# Mutating a minibinder against a MutS-like domain

The target was the DNA mismatch repair protein MutS-like N-terminal domain-containing protein from Chitinophagaceae.

Target sequence: MSELLKQYKAIKEKYMDAILLFRVGDFYESFDEDAKTVSRCAGIILNDAKRRHAIQYCASLPANTLDTVLRKLVNAGYRVAICEQLEDPKSTKGLARRGVTGLLKPS

Starting binder: MPTLTVSFPKEDLPKYAEDIKELKKKSEKVSVKEKGDRLEYSFELPKYNPKLSLPYGENGVEVSVKLN

A model of the two together, with the target as the first chain:
């Protein structure tokens, strides 16, 4: 299991009641049921990961589309947690540290 | 205008002083409330940037975002 996926799973287990948007480089990633929701609600392509690394589905959105995707998810009634890289990936040899920096709730 | 609201224990303000300074510089409006032993800052930002924040759930930090 990749170190990135381990990091994702550790964070997701704290936010099981939210869609987790997980920053990787210039994209936010979502996985499995979150990915299905992101794809359905925001029109993001749903990719079949064929159970590699215990992931069945993923949906990747470019970071510059975040505002649009967030509005669609929140308007559909979902809680959304935004996980950011807490350090510049260009200055990091290994895996960048990440943490949730925003939690959005439907109004 | 997006609003970022952060809440944390009063005693921890020195930990976040640089982060709060940066958030103030980027904000069009800042308000602060003391709620018991906690401080609550609200930042009205022209654009939501998830990198300008405090880590949610760490050391009693609470973070919420309203996009408007």
């Amino acid at each position: 299991m990749s170190e990135l996926l381990k990091q994702y799973k550790a964070i997701k287990e704290k936010y099981m009641d939210a869609i987790l948007l997980f920053r990787v480089g210039d994209f936010y990633e979502s996985f499995d049921e979150d990915a299905k929701t992101v794809s359905r609600c925001a029109g993001i392509i749903l990719n079949d990961a064929k159970r590699r690394h215990a992931i069945q589905y993923c949906a990747s959105l470019p970071a510059n589309t975040l505002d649009t995707v967030l509005r669609k998810l929140v308007n559909a009634g979902y809680r959304v947690a935004i996980c950011e890289q807490l350090e510049d990936p260009k200055s990091t040899k290994g895996l960048a540290r990440r943490g949730v920096t925003g939690l959005l709730k439907p109004s | 205008m997006p609003t970022l609201t952060v809440s944390f224990p009063k005693e921890d303000l020195p930990k976040y002083a640089e982060d709060i300074k940066e958030l103030k510089k980027k904000s069009e409006k800042v308000s602060v409330k003391e709620k018991g032993d906690r401080l609550e800052y609200s930042f009205e930002l022209p654009k939501y940037n998830p990198k300008l924040s405090l880590p949610y759930g760490e050391n009693g930090v609470e973070v919420s975002v309203k996009l408007n």

All structures and binding changes here were predicted by computer, not measured.

## 1. p.Pro50Phe + p.Val65Pro

Predicted affinity for p.Pro50Phe + p.Val65Pro came out behind the starting design, the first incumbent. The binder's loop residue Pro50 had nestled against target Leu66, Ile82 and Glu84, while its strand residue Val65 shared a backbone hydrogen bond with target Leu103. The variant could not be placed reliably. Phenylalanine may have crowded the site, or proline, lacking an amide hydrogen, may have disrupted the strand.

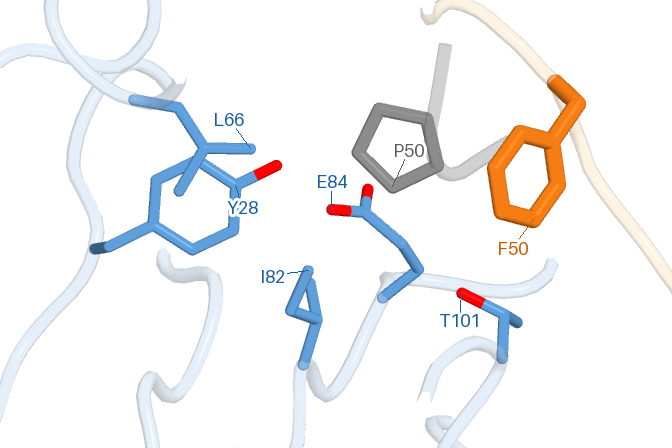
p.Pro50Phe overlaid on the earlier pose, old side chain gray and new orange, with target residues including Leu66, Ile82 and Glu84 in blue. In every panel, a dashed line is a polar contact in that particular model; the text counts only contacts that most of the models share.

## 2. p.Leu67Val

For p.Leu67Val, predicted affinity declined. The binder's loop residue Leu67 had rested against target Leu70, Arg71 and Leu104, and no convincing complex emerged with valine. The shorter, beta-branched side chain perhaps fitted that patch poorly.

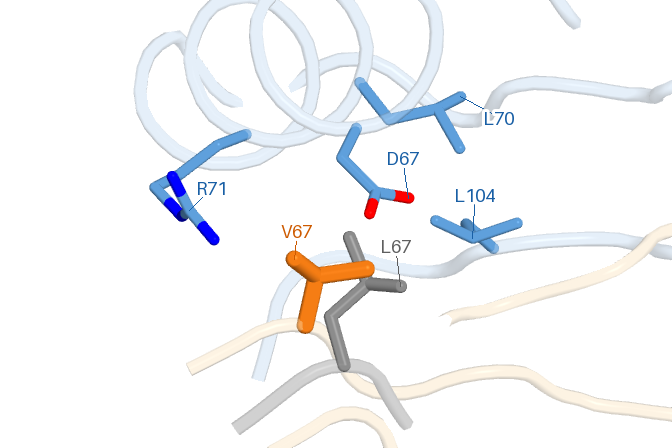
p.Leu67Val beside target Leu70, Arg71 and Leu104.

## 3. p.Tyr56Leu

The p.Tyr56Leu variant was predicted to be about as able to bind as the incumbent, which stayed. Like tyrosine, leucine in this binder loop touched target Tyr15 and Val100 and kept the backbone hydrogen bond to Val100. Those contacts apparently needed no aromatic ring.

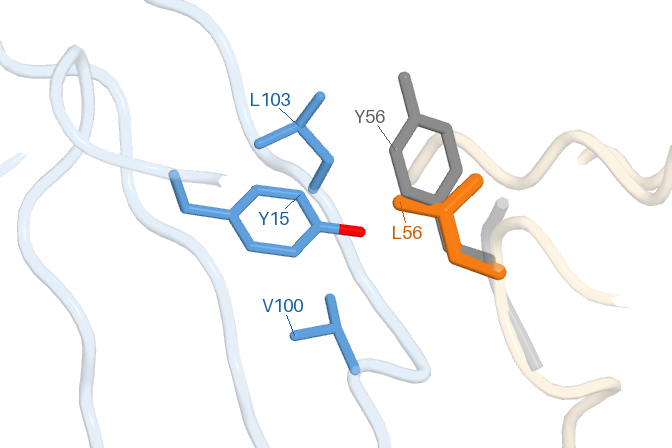
p.Tyr56Leu beside target Tyr15, Val100 and Leu103.

## 4. p.Val63Phe + p.Asn68Leu

Following p.Val63Phe + p.Asn68Leu, the modelled complex was less stable. The binder's strand residue Val63 had only grazed target Thr101, Gly102 and Leu103, and its terminal Asn68 had brushed target Arg71. With added hydrophobic bulk the binding mode became uncertain, which such light contacts did not explain.

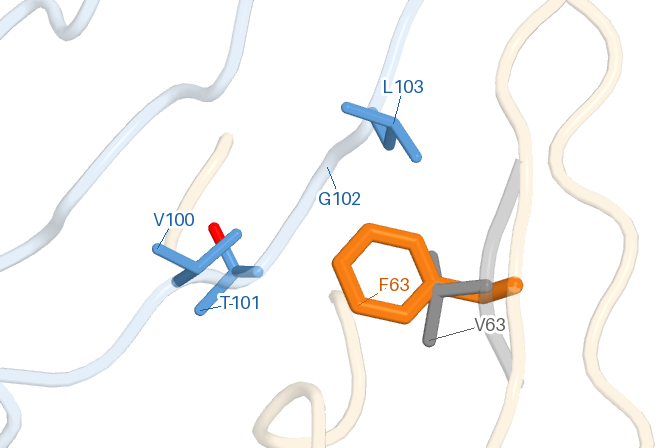
p.Val63Phe overlaid on the earlier pose, near target Val100 through Leu103.

## 5. p.Ser53Ile

Against the incumbent, p.Ser53Ile came out behind in predicted affinity. The binder's loop residue Ser53 had hydrogen-bonded to the backbone of target Thr101. Isoleucine is bulkier and has no hydroxyl, either of which might explain why the variant found no clear position.

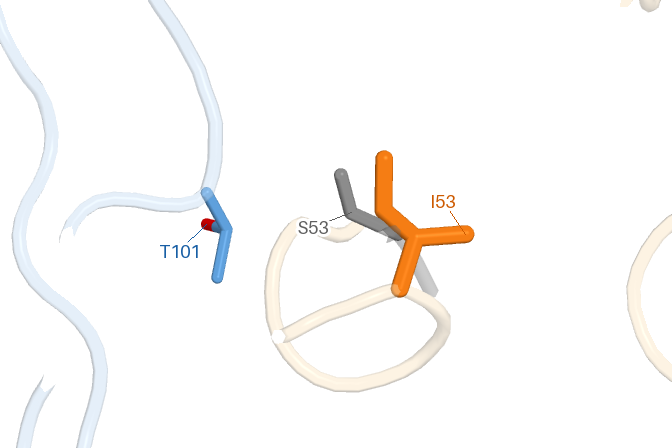
p.Ser53Ile overlaid on the earlier pose, beside target Thr101.

## 6. p.Tyr56Phe

For p.Tyr56Phe, computed affinity fell. Removing only a hydroxyl from the binder ring that met target Tyr15 and Val100 left the complex poorly defined. The contacts offered no explanation, since leucine also lacked that hydroxyl and had been tolerated.

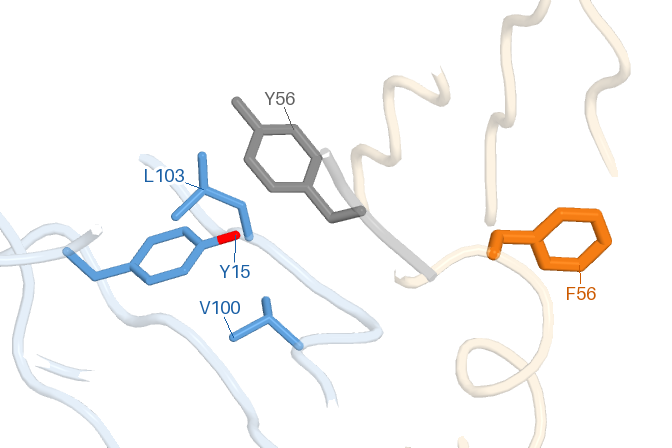
p.Tyr56Phe overlaid on the earlier pose, near target Tyr15, Val100 and Leu103.

## 7. p.Lys51Leu

The p.Lys51Leu mutation was predicted to leave the binder less able to bind. Its loop residue Lys51 had sat near the like-charged target Arg23 but also against the acidic target Glu84. Leucine yielded no dependable arrangement, suggesting that attraction to Glu84 outweighed any repulsion.

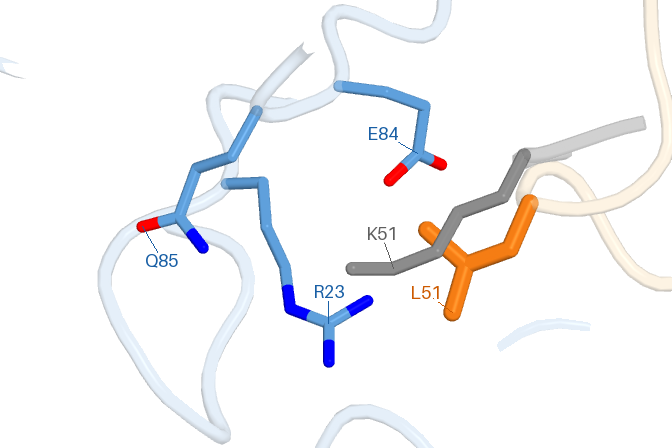
p.Lys51Leu beside target Arg23, Glu84 and Gln85.

## 8. p.Val63Ala + p.Asn68Phe

Following p.Val63Ala + p.Asn68Phe, the predicted complex was less stable. One binder side chain shrank near target Gly102, and the other became aromatic near target Arg71. The binder's placement was doubtful, and the faint original contacts implicated neither mutation in particular.

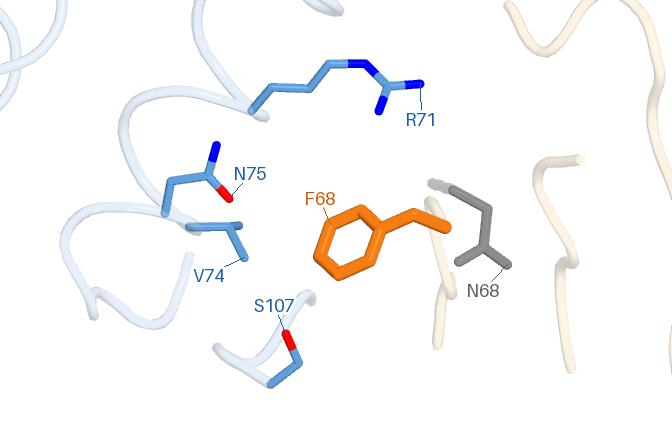
p.Asn68Phe overlaid on the earlier pose, near target Arg71, Val74 and Asn75.

## 9. p.Lys51Tyr + p.Val63Ala

Predicted affinity for p.Lys51Tyr + p.Val63Ala trailed the incumbent's, with no trustworthy structure. Tyrosine removed the binder's positive charge beside target Glu84, as leucine had, though the accompanying alanine could also have contributed.

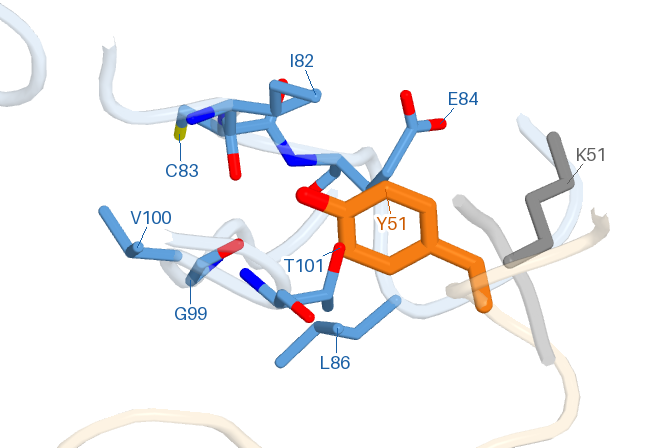
p.Lys51Tyr overlaid on the earlier pose, near target Glu84, Leu86 and Thr101.

## 10. p.Tyr48Phe

For p.Tyr48Phe, modelled affinity declined. The binder's loop residue Tyr48 had lain across target Leu66, Leu70 and Ile82. Phenylalanine would ordinarily suit such a hydrophobic surface, so the contacts did not explain why the model failed to settle on a complex.

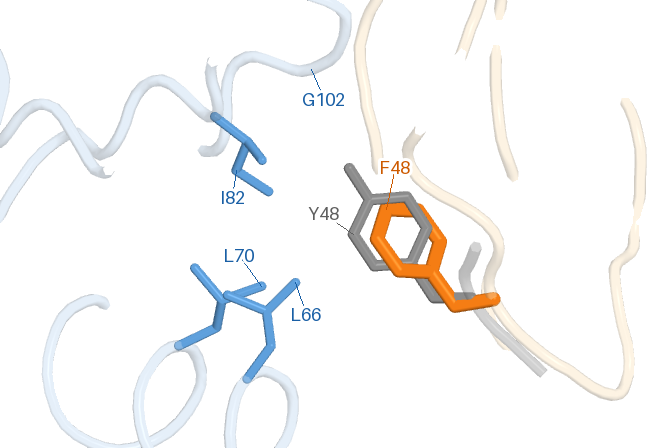
p.Tyr48Phe overlaid on the earlier pose, near target Leu66, Leu70 and Ile82.

## 11. p.Ser53Thr + p.Leu67Ile

The p.Ser53Thr + p.Leu67Ile variant was expected to bind less well, and its position was unresolved. Threonine kept a hydroxyl for target Thr101, and isoleucine kept a hydrophobic group for target Leu70 and Leu104. Both added beta-branching, so shape may have mattered at either site.

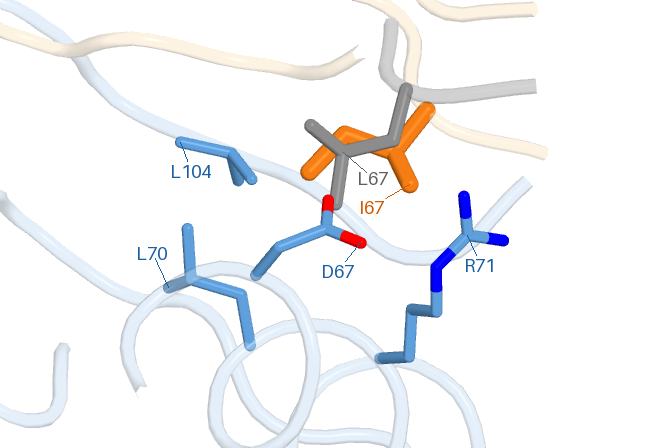
p.Leu67Ile beside target Leu70, Arg71 and Leu104.

## 12. p.Pro50Gly + p.Ser53Val

Following p.Pro50Gly + p.Ser53Val, the computed complex was less stable and ill defined. Glycine removed the binder's rigid ring beside target Ile82, and valine removed its hydroxyl beside target Thr101. Either loss could have unsettled the loop.

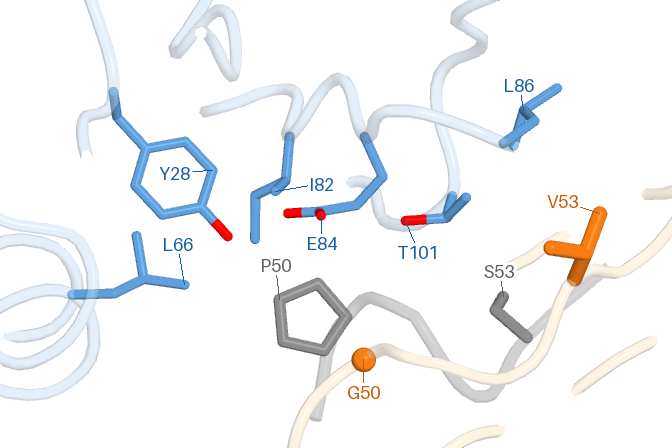
p.Pro50Gly + p.Ser53Val overlaid on the earlier pose, near target Ile82, Glu84 and Thr101.

## 13. p.Val63Pro

Predicted affinity for p.Val63Pro came out ahead, making it the incumbent. Where valine had merely skimmed the target strand, proline pressed against target Thr101 and Gly102 and formed a backbone hydrogen bond with target Leu103. The ring may have held the binder's carbonyl in a suitable orientation. Binder Tyr56 also gained contact with target Leu86.

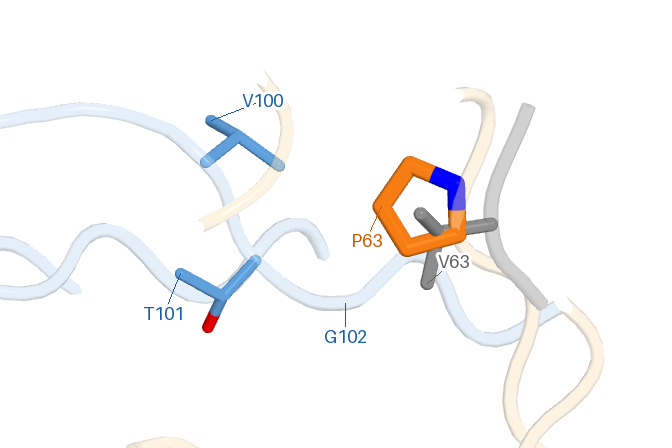
p.Val63Pro beside target Val100, Thr101 and Gly102.

## 14. p.Pro50Phe + p.Lys51Glu

For p.Pro50Phe + p.Lys51Glu, predicted affinity dropped sharply, and no credible complex remained. Glutamate might have complemented target Arg23, but it also put negative charge beside target Glu84. That repulsion, or phenylalanine crowding the site at target Leu66 and Ile82, could have been responsible.

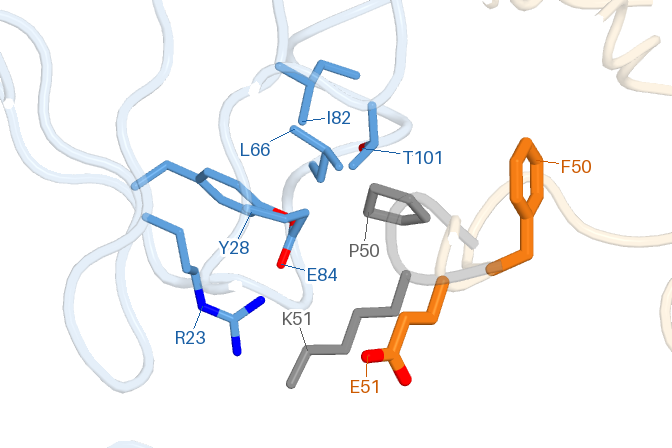
p.Pro50Phe + p.Lys51Glu overlaid on the earlier pose, near target Arg23, Ile82 and Glu84.

## 15. p.Tyr56His

The p.Tyr56His variant was predicted to be far better able to bind, and became the incumbent. In the Pro63 design, binder Tyr56 had leaned on target Leu86. Histidine instead met target Tyr15, Val100 and Leu103, hydrogen-bonding to Tyr15 and, backbone to backbone, to Val100. Binder Ser53 gained packing against target Thr101, and binder Pro55 against target Leu86.

A compact ring able to hydrogen-bond plausibly fitted better, although leucine and phenylalanine had been tried only without Pro63.

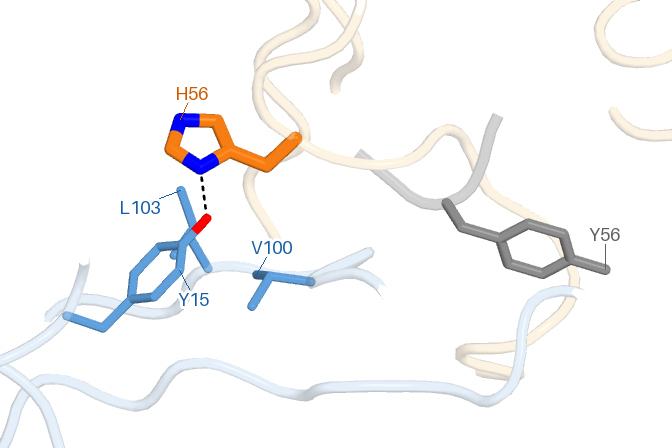
p.Tyr56His, with the old binder overlaid on the new pose, near target Tyr15, Val100 and Leu103.

## 16. p.Leu4Glu + p.Asn68Ser

Following p.Leu4Glu + p.Asn68Ser, the modelled complex was much less stable, with no reliable geometry. Binder Leu4 and Asn68 had scarcely reached target Thr101 and Arg71, respectively, so lost contacts explained little. A charge in the binder's first strand might have disturbed its fold.

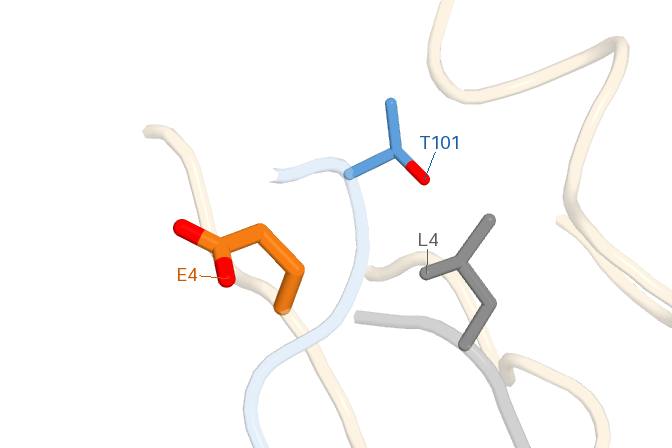
p.Leu4Glu overlaid on the earlier pose, near target Thr101.

## 17. p.Tyr48Phe + p.Pro63Val

In predicted affinity, p.Tyr48Phe + p.Pro63Val came out ahead and became the incumbent. Binder Phe48 kept tyrosine's contact with target Ile82 but exchanged target Leu70 for Gly102. The restored binder Val63 touched target Thr101, giving up proline's Gly102 contact and Leu103 hydrogen bond. Binder His56 also lost its hydrogen bond to target Tyr15.

These contacts did not account for the gain, and neither mutation could be credited alone. Both had been on the losing side of earlier comparisons, so their effects probably depended on context, perhaps on His56.

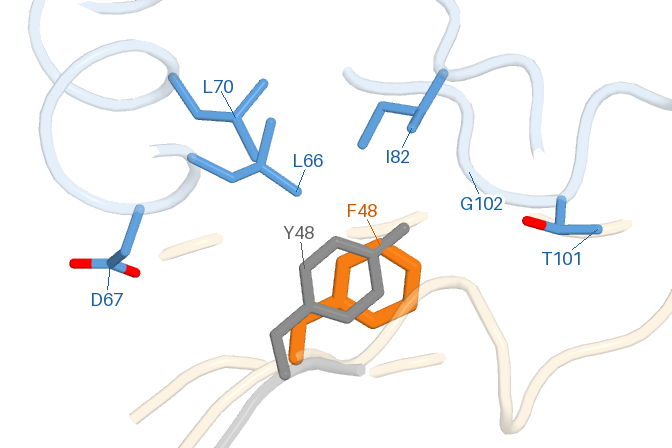
p.Tyr48Phe beside target Leu70, Ile82 and Gly102.

## 18. p.Leu67Pro

For p.Leu67Pro, predicted affinity fell steeply. Binder Leu67 had spanned target Leu70, Arg71, Val74 and Leu104, whereas the proline variant had no convincing placement. Like valine, proline probably lacked the reach and shape for this patch.

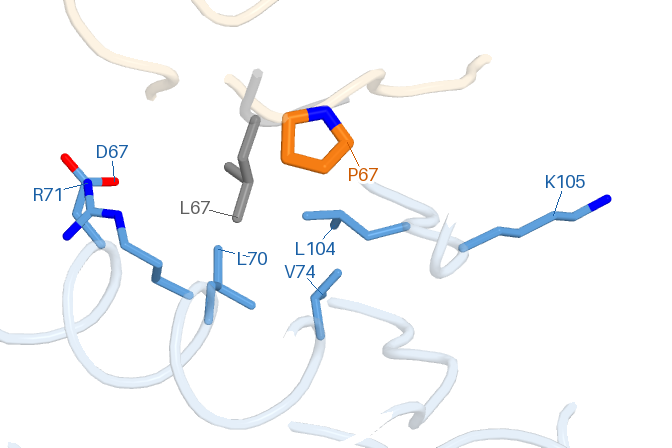
p.Leu67Pro beside target Leu70, Arg71, Val74 and Leu104.

## The final design

Variant 17 was the best overall, with a confidently modelled interface and far better predicted binding than the start. Its net change was p.Tyr48Phe + p.Tyr56His.

Final sequence: MPTLTVSFPKEDLPKYAEDIKELKKKSEKVSVKEKGDRLEYSFELPKFNPKLSLPHGENGVEVSVKLN

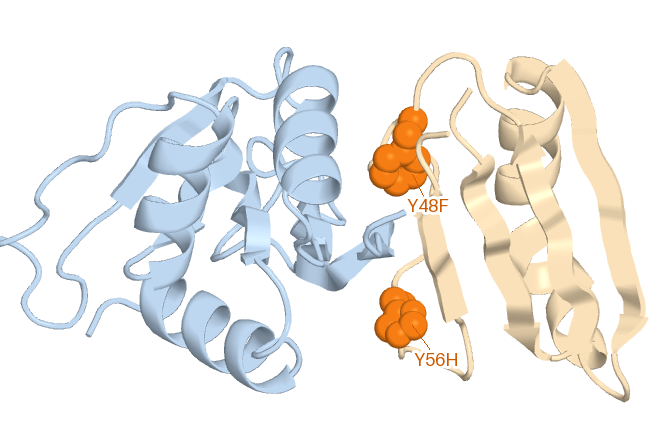
The final complex, target pale blue and binder pale orange, with side chains that differ from the start as orange spheres.

## What this target wants

The predictions favored a binder that followed the target's Val100 to Leu104 strand, with backbone hydrogen bonds from binder Pro50, His56 and Val65 and a small hydroxyl-bearing side chain at Ser53. Histidine at binder position 56, against target Tyr15, Val100 and Leu103, gave the largest predicted gain and stayed even after its side-chain hydrogen bond disappeared.

They also favored hydrophobic cover: binder Pro50 and an aromatic residue at 48 over target Ile82, and binder Leu67 across target Leu70, Val74 and Leu104. The choice between tyrosine and phenylalanine at 48, and valine and proline at 63, appeared to depend on context. The final model held salt bridges from binder Lys51 to target Glu84 and from binder Glu58, never mutated, to target Arg97.

On the binder, the predictions argued against shortening Leu67, making Ser53 hydrophobic or removing Lys51's charge. Replacements of Pro50, Val65, Leu4 and Asn68 also fared poorly, but were tried only in pairs, so their individual costs remained uncertain.